# A nanobody against a VRR-NUC domain-containing protein

Our target is a VRR-NUC domain-containing protein from Bacillota.

Target sequence: MSERKQVSRTSGKRSQAKGRAGELELCRLLQGYGYPVQPGEAVSYGSTPDLTGLDGVHIERKRGERQALYEWIEQAQRDSGKFKDGLPAIFWRKNRAPWLVCMTLENRIELYQRKKAEEIGKERSE

Starting nanobody, numbered sequentially along the chain: DVQLVESGGGLVQPGGSLRLSCAASESIFYKFLMAWYRQGPGEQRELVAVILSRSTTNYADSVKGRFTISRDNAKNMVYLLMSNLRPEDTAVYYCNRDRNGPWGQGTQVTVSS

Computed backbone of the complex, before any changes:
Amino acid sequence: MSERKQVSRTSGKRSQAKGRAGELELCRLLQGYGYPVQPGEAVSYGSTPDLTGLDGVHIERKRGERQALYEWIEQAQRDSGKFKDGLPAIFWRKNRAPWLVCMTLENRIELYQRKKAEEIGKERSE
Amino acid sequence: DVQLVESGGGLVQPGGSLRLSCAASESIFYKFLMAWYRQGPGEQRELVAVILSRSTTNYADSVKGRFTISRDNAKNMVYLLMSNLRPEDTAVYYCNRDRNGPWGQGTQVTVSS
């Protein structure tokens, strides 16, 4: 049997690695759909969103096997107001499950109407 | 069943202002995005401004900074405040929620040079 050690700090590193891996997974997935999503940049002061580049949408990524949708929405609303980066949406998955997205009904309707307004504006011809 | 009635047009001098109104008969008007369009002589109808149900707005470049769209959901009204009017703003103005829906008679705006 090898002398490989699972040090006591492994659970903390695994938790951070799982969180970072989840952010990168979502980032790559959204890039695959053609959105210029990037991880947030490190800054000297304050904080940045975990992911940026989904136009009009504040991404609030959540991890874990248990949902807390209303608590998550409240946090996302605060963070969206702080960063001013779009309508709050929860992006969450369990292990081996599809990504789910949760928004308030009013914000989801706003997105539909924004898309309709763009379609109206683009369908004009000269 | 949906009736949209435009009003408020008229003859105005360049640099002047007008406020157009769009009255809707539907009780669920507040849930829809609404838009103003215009059609000048011999021209295609073009989008002027859009207002979403929660009052986010967007404008054609030609009117940005001069026109303001607003809504009063309690009265089922949409407005277009037009400022600093130019002769090229002369057109029949229509409100509508969908480019494919029925159009009203519109309201004529004439900006005399």
């Amino acid at each position: 049997m090898s002398e490989r050690k699972q040090v006591s700090r492994t659970s903390g590193k695994r938790s951070q690695a799982k969180g970072r891996a989840g952010e990168l997974e979502l980032c790559r997935l959204l890039q695959g759909y053609g959105y210029p999503v990037q991880p947030g940049e490190a800054v000297s002061y304050g904080s940045t969103p975990d992911l940026t580049g989904l136009d009009g949408v504040h991404i609030e990524r959540k991890r874990g096997e248990r949902q807390a949708l209303y608590e998550w929405i409240e946090q996302a609303q605060r963070d969206s107001g702080k960063f001013k980066d779009g309508l709050p949406a929860i992006f969450w998955r369990k292990n081996r499950a599809p990504w789910l997205v949760c928004m308030t009904l009013e914000n989801r309707i706003e997105l539909y109407q924004r898309k309709k307004a763009e379609e109206i504006g683009k369908e004009r011809s000269e | 069943d949906v009736q949209l009635v435009e009003s408020g047009g008229g003859l105005v001098q360049p640099g002047g202002s007008l406020r157009l109104s769009c009255a809707a008969s539907e009780s669920i008007f507040y849930k829809f995005l609404m838009a103003w369009y215009r059609q000048g002589p011999g021209e295609q109808r073009e989008l002027v401004a859009v207002i979403l149900s929660r009052s986010t707005t967007n404008y054609a470049d030609s009117v940005k900074g001069r026109f303001t769209i607003s809504r009063d959901n309690a009265k089922n009204m949409v407005y277009l405040l037009m400022s600093n009017l130019r002769p090229e703003d002369t057109a029949v103005y229509y409100c509508n929620r969908d480019r494919n829906g029925p159009w009203g008679q519109g309201t004529q705006v004439t900006v005399s040079s």

Every structure and binding outcome here comes from computation, and nothing has been measured.

## The CDR2 loop

We begin with S53M, taking the starting nanobody as our reference. For this mutant, the predicted binding affinity declines. The binder's S53, in CDR2, hydrogen-bonds to the target's Q113 through both its backbone and its side chain. Methionine gives up the hydroxyl and adds bulk, which may be the cost here, but the mutant has no reliable pose for us to inspect.

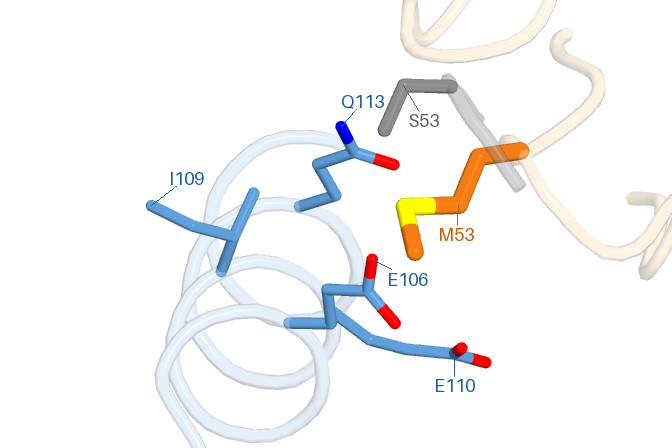
S53M beside target residues E106, I109, E110 and Q113, with the old side chain in gray, the new one in orange and the target's residues in blue. These views use one predicted model apiece and draw its polar contacts as dashes; the text counts only contacts that most of the models share.

The L52A+R54L mutant is expected to bind far less tightly than the reference. The binder's L52 rests against the target's Q113 and R114, while its R54 lies against E106 and hydrogen-bonds to N107. We have trimmed one side chain and removed a positive charge beside a glutamate. The resulting complex is too uncertain to tell us which matters.

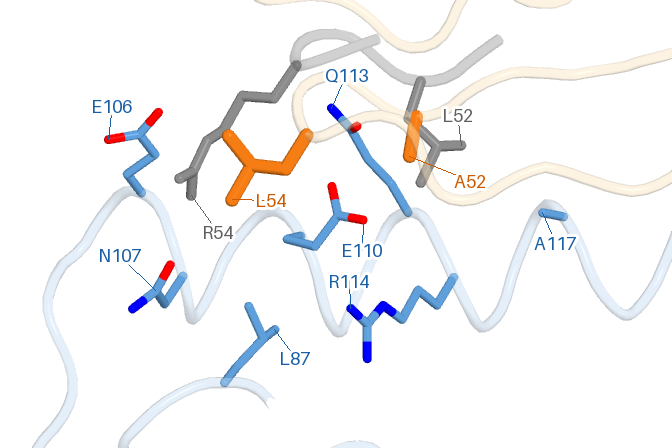
L52A+R54L near target residues E106, N107, E110, Q113 and R114.

## CDR1 and CDR3, alongside CDR2

The L33Y+D98T mutant probably binds much worse, going by the prediction. In the reference, L33 of CDR1 sits against the target's K116 and A117, and D98 of CDR3 forms a salt bridge with that same lysine. Tyrosine may crowd the site, and threonine cannot supply the charge. Without a trustworthy pose, both explanations stay open.

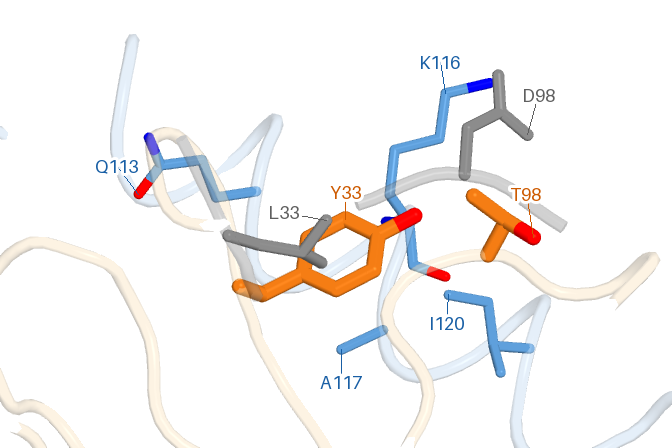
L33Y+D98T with target residues Q113, K116, A117 and I120.

When L52P+S53T is introduced into the reference, predicted binding is greatly weakened. Both binder positions normally touch the target's Q113. Threonine keeps a hydroxyl, but proline restricts the backbone right beside a backbone hydrogen bond. A distorted loop is plausible, though no clear arrangement emerges to confirm it.

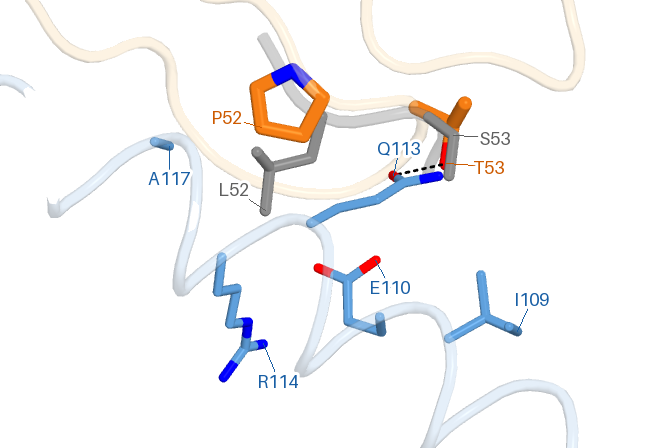
L52P+S53T with target residues I109, E110, Q113, R114 and A117.

As a result of R54Y+R99H, computed affinity falls sharply. We have met R54 at the target's E106 and N107. The binder's R99, in CDR3, works at the other end of the site, leaning on I120 and E123 and hydrogen-bonding to the backbone of E123. Two long, positive side chains near glutamates become largely neutral rings. Either loss could matter, and the mutant's placement is unresolved.

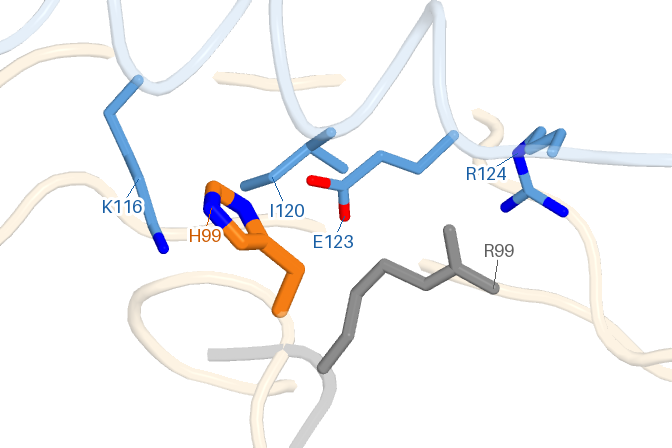
R99H, laid onto the reference pose, near target residues K116, I120, E123 and R124.

For the S53Y+R99V mutant, the modelled affinity declines. Tyrosine puts a large ring where a small serine bonds to the target's Q113, and valine has neither the reach nor the hydrogen-bond donors that R99 offers E123. These are chemical inferences, since we get no dependable view of the new contacts.

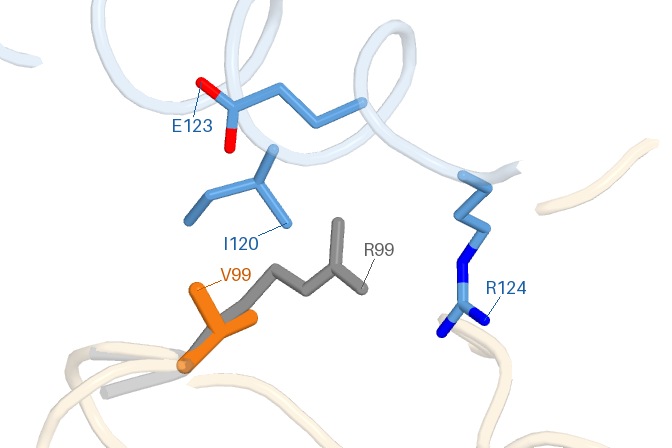
R99V, laid onto the reference pose, near target residues I120, E123 and R124.

The L33M mutant is predicted to bind less tightly than the reference. This is a mild substitution, from one hydrophobic side chain to another, and yet the complex loses its well-defined pose. Perhaps the branched leucine fits against the target's K116 and A117 better than a flexible methionine does.

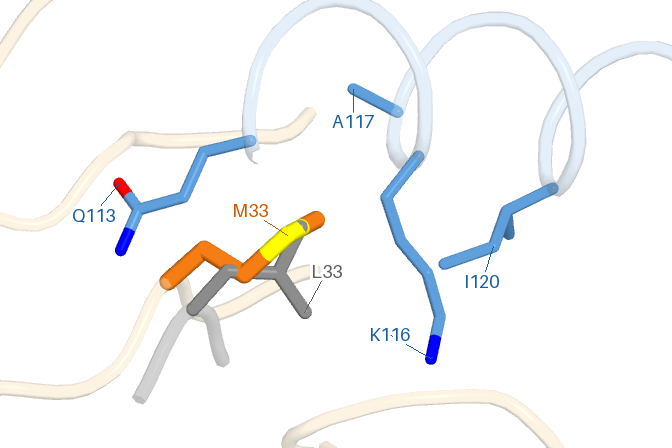
L33M with target residues Q113, K116, A117 and I120.

The S53D+D98G mutant binds far worse, the prediction suggests. Aspartate at binder position 53 brings a negative charge to the Q113 contact, close to the target's acidic E110. Glycine at 98 removes the salt bridge to K116 and loosens CDR3. We have no credible pose, and no way to divide the blame.

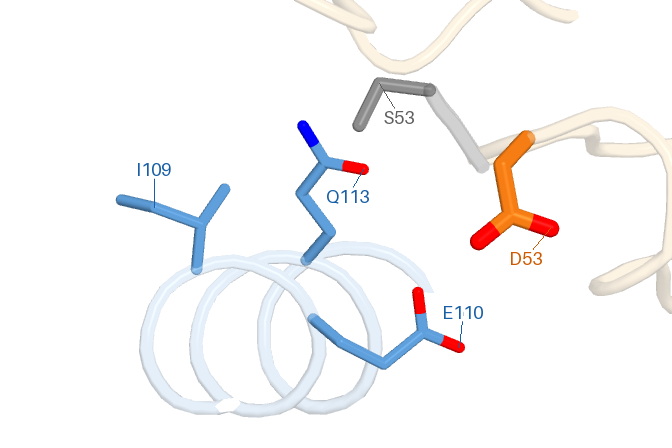
S53D, laid onto the reference pose, near target residues I109, E110 and Q113.

When L52N is introduced, computed binding is severely weakened. This substitution comes alone, so we learn that position 52 is sensitive in its own right. Asparagine is close to leucine in size, but its polar amide may sit poorly against the hydrocarbon parts of the target's Q113 and R114. Its actual contacts remain unclear.

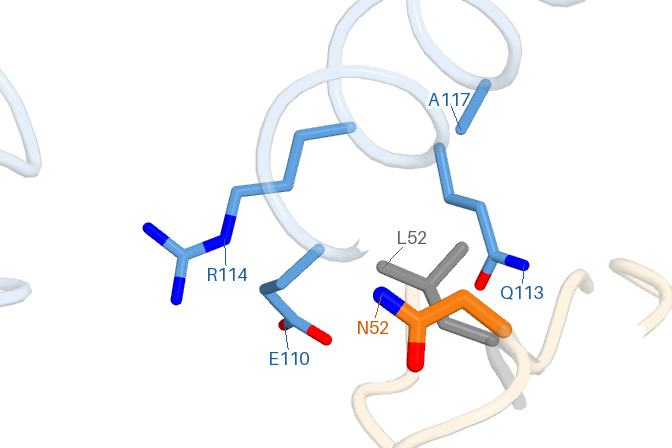
L52N, laid onto the reference pose, near target residues E110, Q113, R114 and A117.

As a result of L33D, predicted affinity drops steeply. You might think an aspartate would welcome the target's K116, but no convincing complex forms in the prediction. L33 also covers A117, and burying a charge against a methyl group is costly. Together with the methionine and tyrosine mutants, this suggests a site that prefers leucine's shape and hydrophobicity.

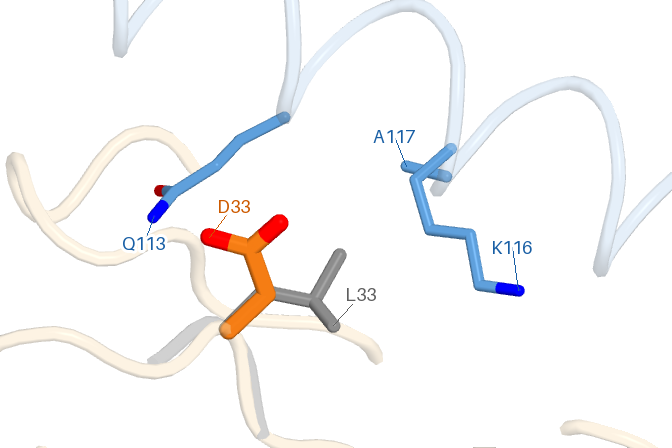
L33D, laid onto the reference pose, near target residues Q113, K116 and A117.

For the L52F+R99K mutant, the expected affinity declines a great deal. Phenylalanine remains hydrophobic but asks for more room against the target's Q113 and R114. Lysine remains positive but lacks the broad bonding group that arginine presents to E123. Keeping the chemical class at both positions is not enough, and the uncertain pose does not tell us why.

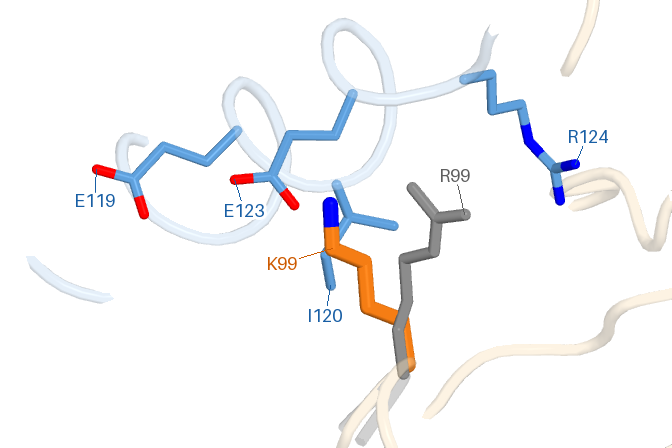
R99K, laid onto the reference pose, near target residues E119, I120, E123 and R124.

The K31D+L52I mutant should, by the prediction, bind much less tightly than the reference. The binder's K31, in CDR1, bonds to the target's Q113 through its backbone, which aspartate could in principle preserve despite reversing the charge. Isoleucine merely moves the branch of L52. The old contacts offer no clear explanation, and the new ones cannot be established. Our reference is still the starting nanobody.

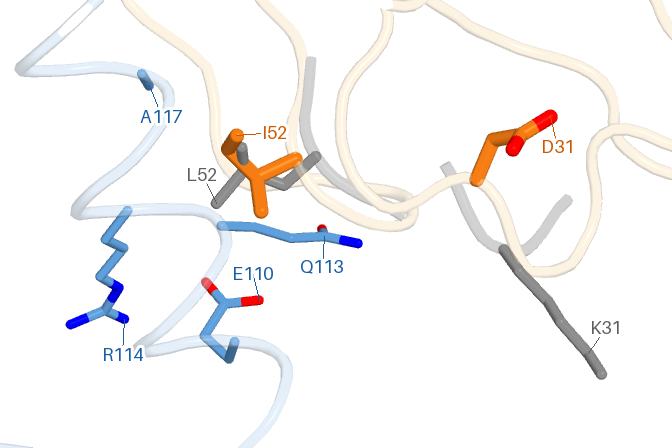
K31D+L52I, laid onto the reference pose, near target residues E110, Q113, R114 and A117.

## CDR2 and its flanks along the target helix

The L52T+S53M mutant probably binds better, according to the prediction. T52 keeps leucine's contacts with the target's Q113 and R114 and adds a hydrogen bond to E110. M53 loses serine's side-chain bond, retains the backbone bond to Q113, and stretches across E106, I109 and Q113. Nearby, the binder's R54 gains packing and a backbone hydrogen bond with E110, and T56 settles against R114. Some packing is lost elsewhere: L33 with A117, Y37 with I120, and R99 with E123.

Remember that S53M alone is predicted to weaken binding, so its effect depends on its neighbor. Threonine is compact and offers both a methyl group and a hydroxyl, a combination none of the other residues at 52 provides. It may seat the loop so that methionine fits, although we never see L52T by itself. We carry both substitutions forward as the new reference.

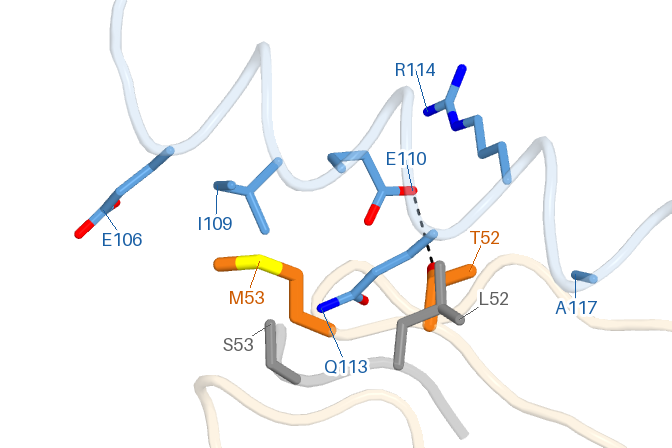
L52T+S53M with target residues E106, I109, E110, Q113, R114 and A117.

When V50I is introduced into this reference, predicted binding is essentially unchanged. The binder's V50, at the start of CDR2, touches the target's A117 and I120, whereas isoleucine touches only A117. The extra carbon seems to be tolerated without buying anything, and valine stays.

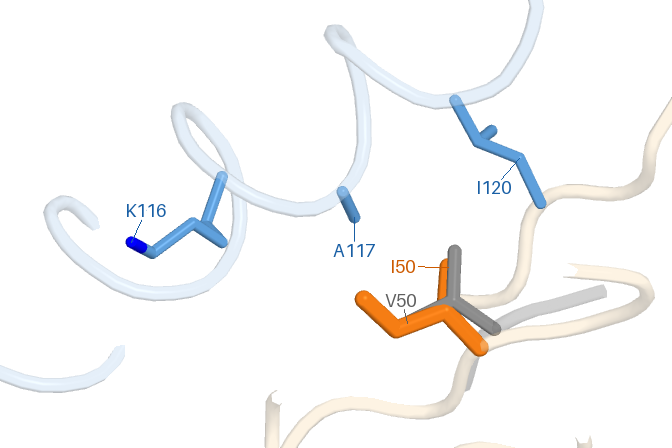
V50I with target residues K116, A117 and I120.

As a result of R54L+T56Y, computed affinity increases. In the current reference, R54 has a salt bridge to the target's E106 and a hydrogen bond to N107. Leucine gives up both, but keeps the packing and the backbone bond with E110. Further along CDR2, T56 loses its hydrogen bonds to E110 and R114, while the tyrosine replacing it lies across R114, A117 and E118 and hydrogen-bonds to E118.

A broad ring with a polar tip suits these long, charged side chains, and may outweigh the lost bonds. We cannot credit either substitution separately, but we can say that arginine at 54 is dispensable in this setting. Both join the reference.

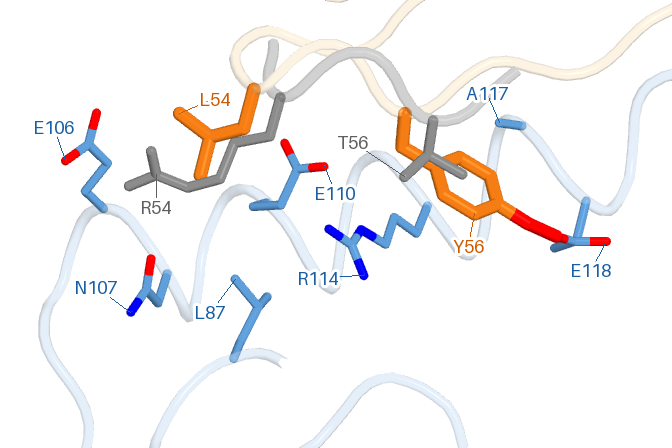
R54L+T56Y with target residues E106, N107, E110, R114, A117 and E118.

For the N58V mutant, the predicted binding affinity improves. The binder's N58, at the far edge of CDR2, hydrogen-bonds to the backbone of the target's A117 and touches I120. Valine instead nestles against A117 and E118, so a compact hydrophobic contact appears to be worth more here than the polar one. The framework residue Q44 also gains contact with the target's E126, including a hydrogen bond to its backbone. That hints at a wider adjustment, which may contribute too. We keep V58.

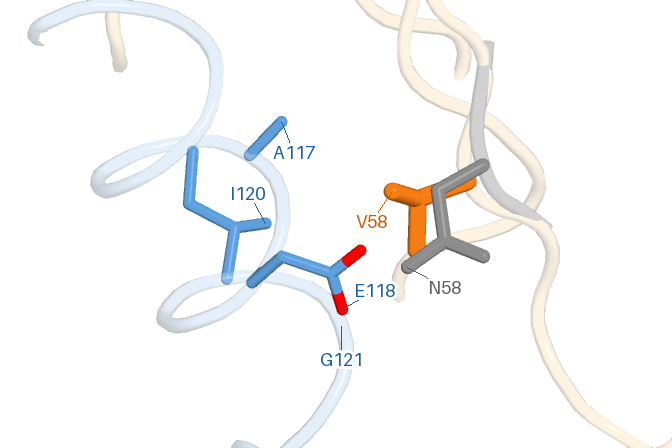
N58V with target residues A117, E118, I120 and G121.

## The whole interface

Our best design carries L52T+S53M+R54L+T56Y+N58V. It is predicted to bind far better than the starting nanobody, with moderate confidence in the modelled interface.

Final sequence: DVQLVESGGGLVQPGGSLRLSCAASESIFYKFLMAWYRQGPGEQRELVAVITMLSYTVYADSVKGRFTISRDNAKNMVYLLMSNLRPEDTAVYYCNRDRNGPWGQGTQVTVSS

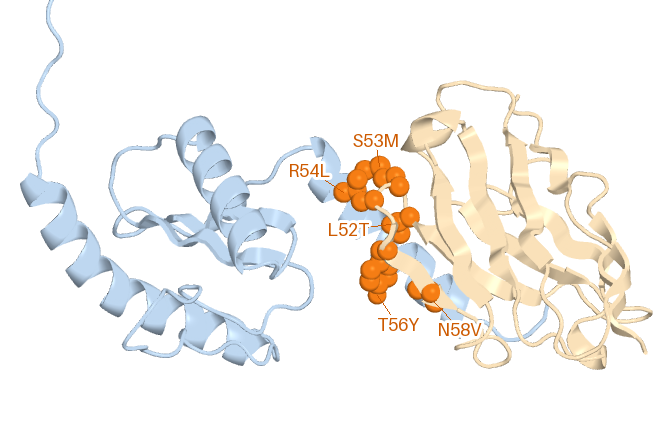
The whole final complex, with the target in pale blue, the binder in pale orange and the side chains that differ from the start as orange spheres.

So what does this target want? The predictions favor a binder that lays CDR2 along the helical stretch from E106 to I120, packing against the long side chains while bonding to their polar ends. At binder position 52 they favor a small threonine that bonds to the target's E110, paired with a methionine at 53 that covers E106, I109, E110 and Q113. Backbone hydrogen bonds hold this region too, from the binder's K31 and M53 to Q113, and from L54 to E110. Position 56 suits a tyrosine spanning R114 and E118, seen together with leucine at 54, and position 58 suits a small hydrophobic residue against A117 and E118.

Around that core, the favored design keeps the aliphatic L33, L47 and V50 over the target's A117 and I120. At the far end, its R99 forms a salt bridge with E123 and its Q44 reaches E126.

The predictions argue against methionine or aspartate at 33, asparagine at 52, and methionine at 53 while 52 is still leucine. Extra bulk at 50 brings no expected gain. Replacing K31, D98 or R99 also calls for caution, though each is only ever changed alongside another residue. Above all, the predictions favor choosing neighboring CDR2 residues together, because what suits one position can depend on the next.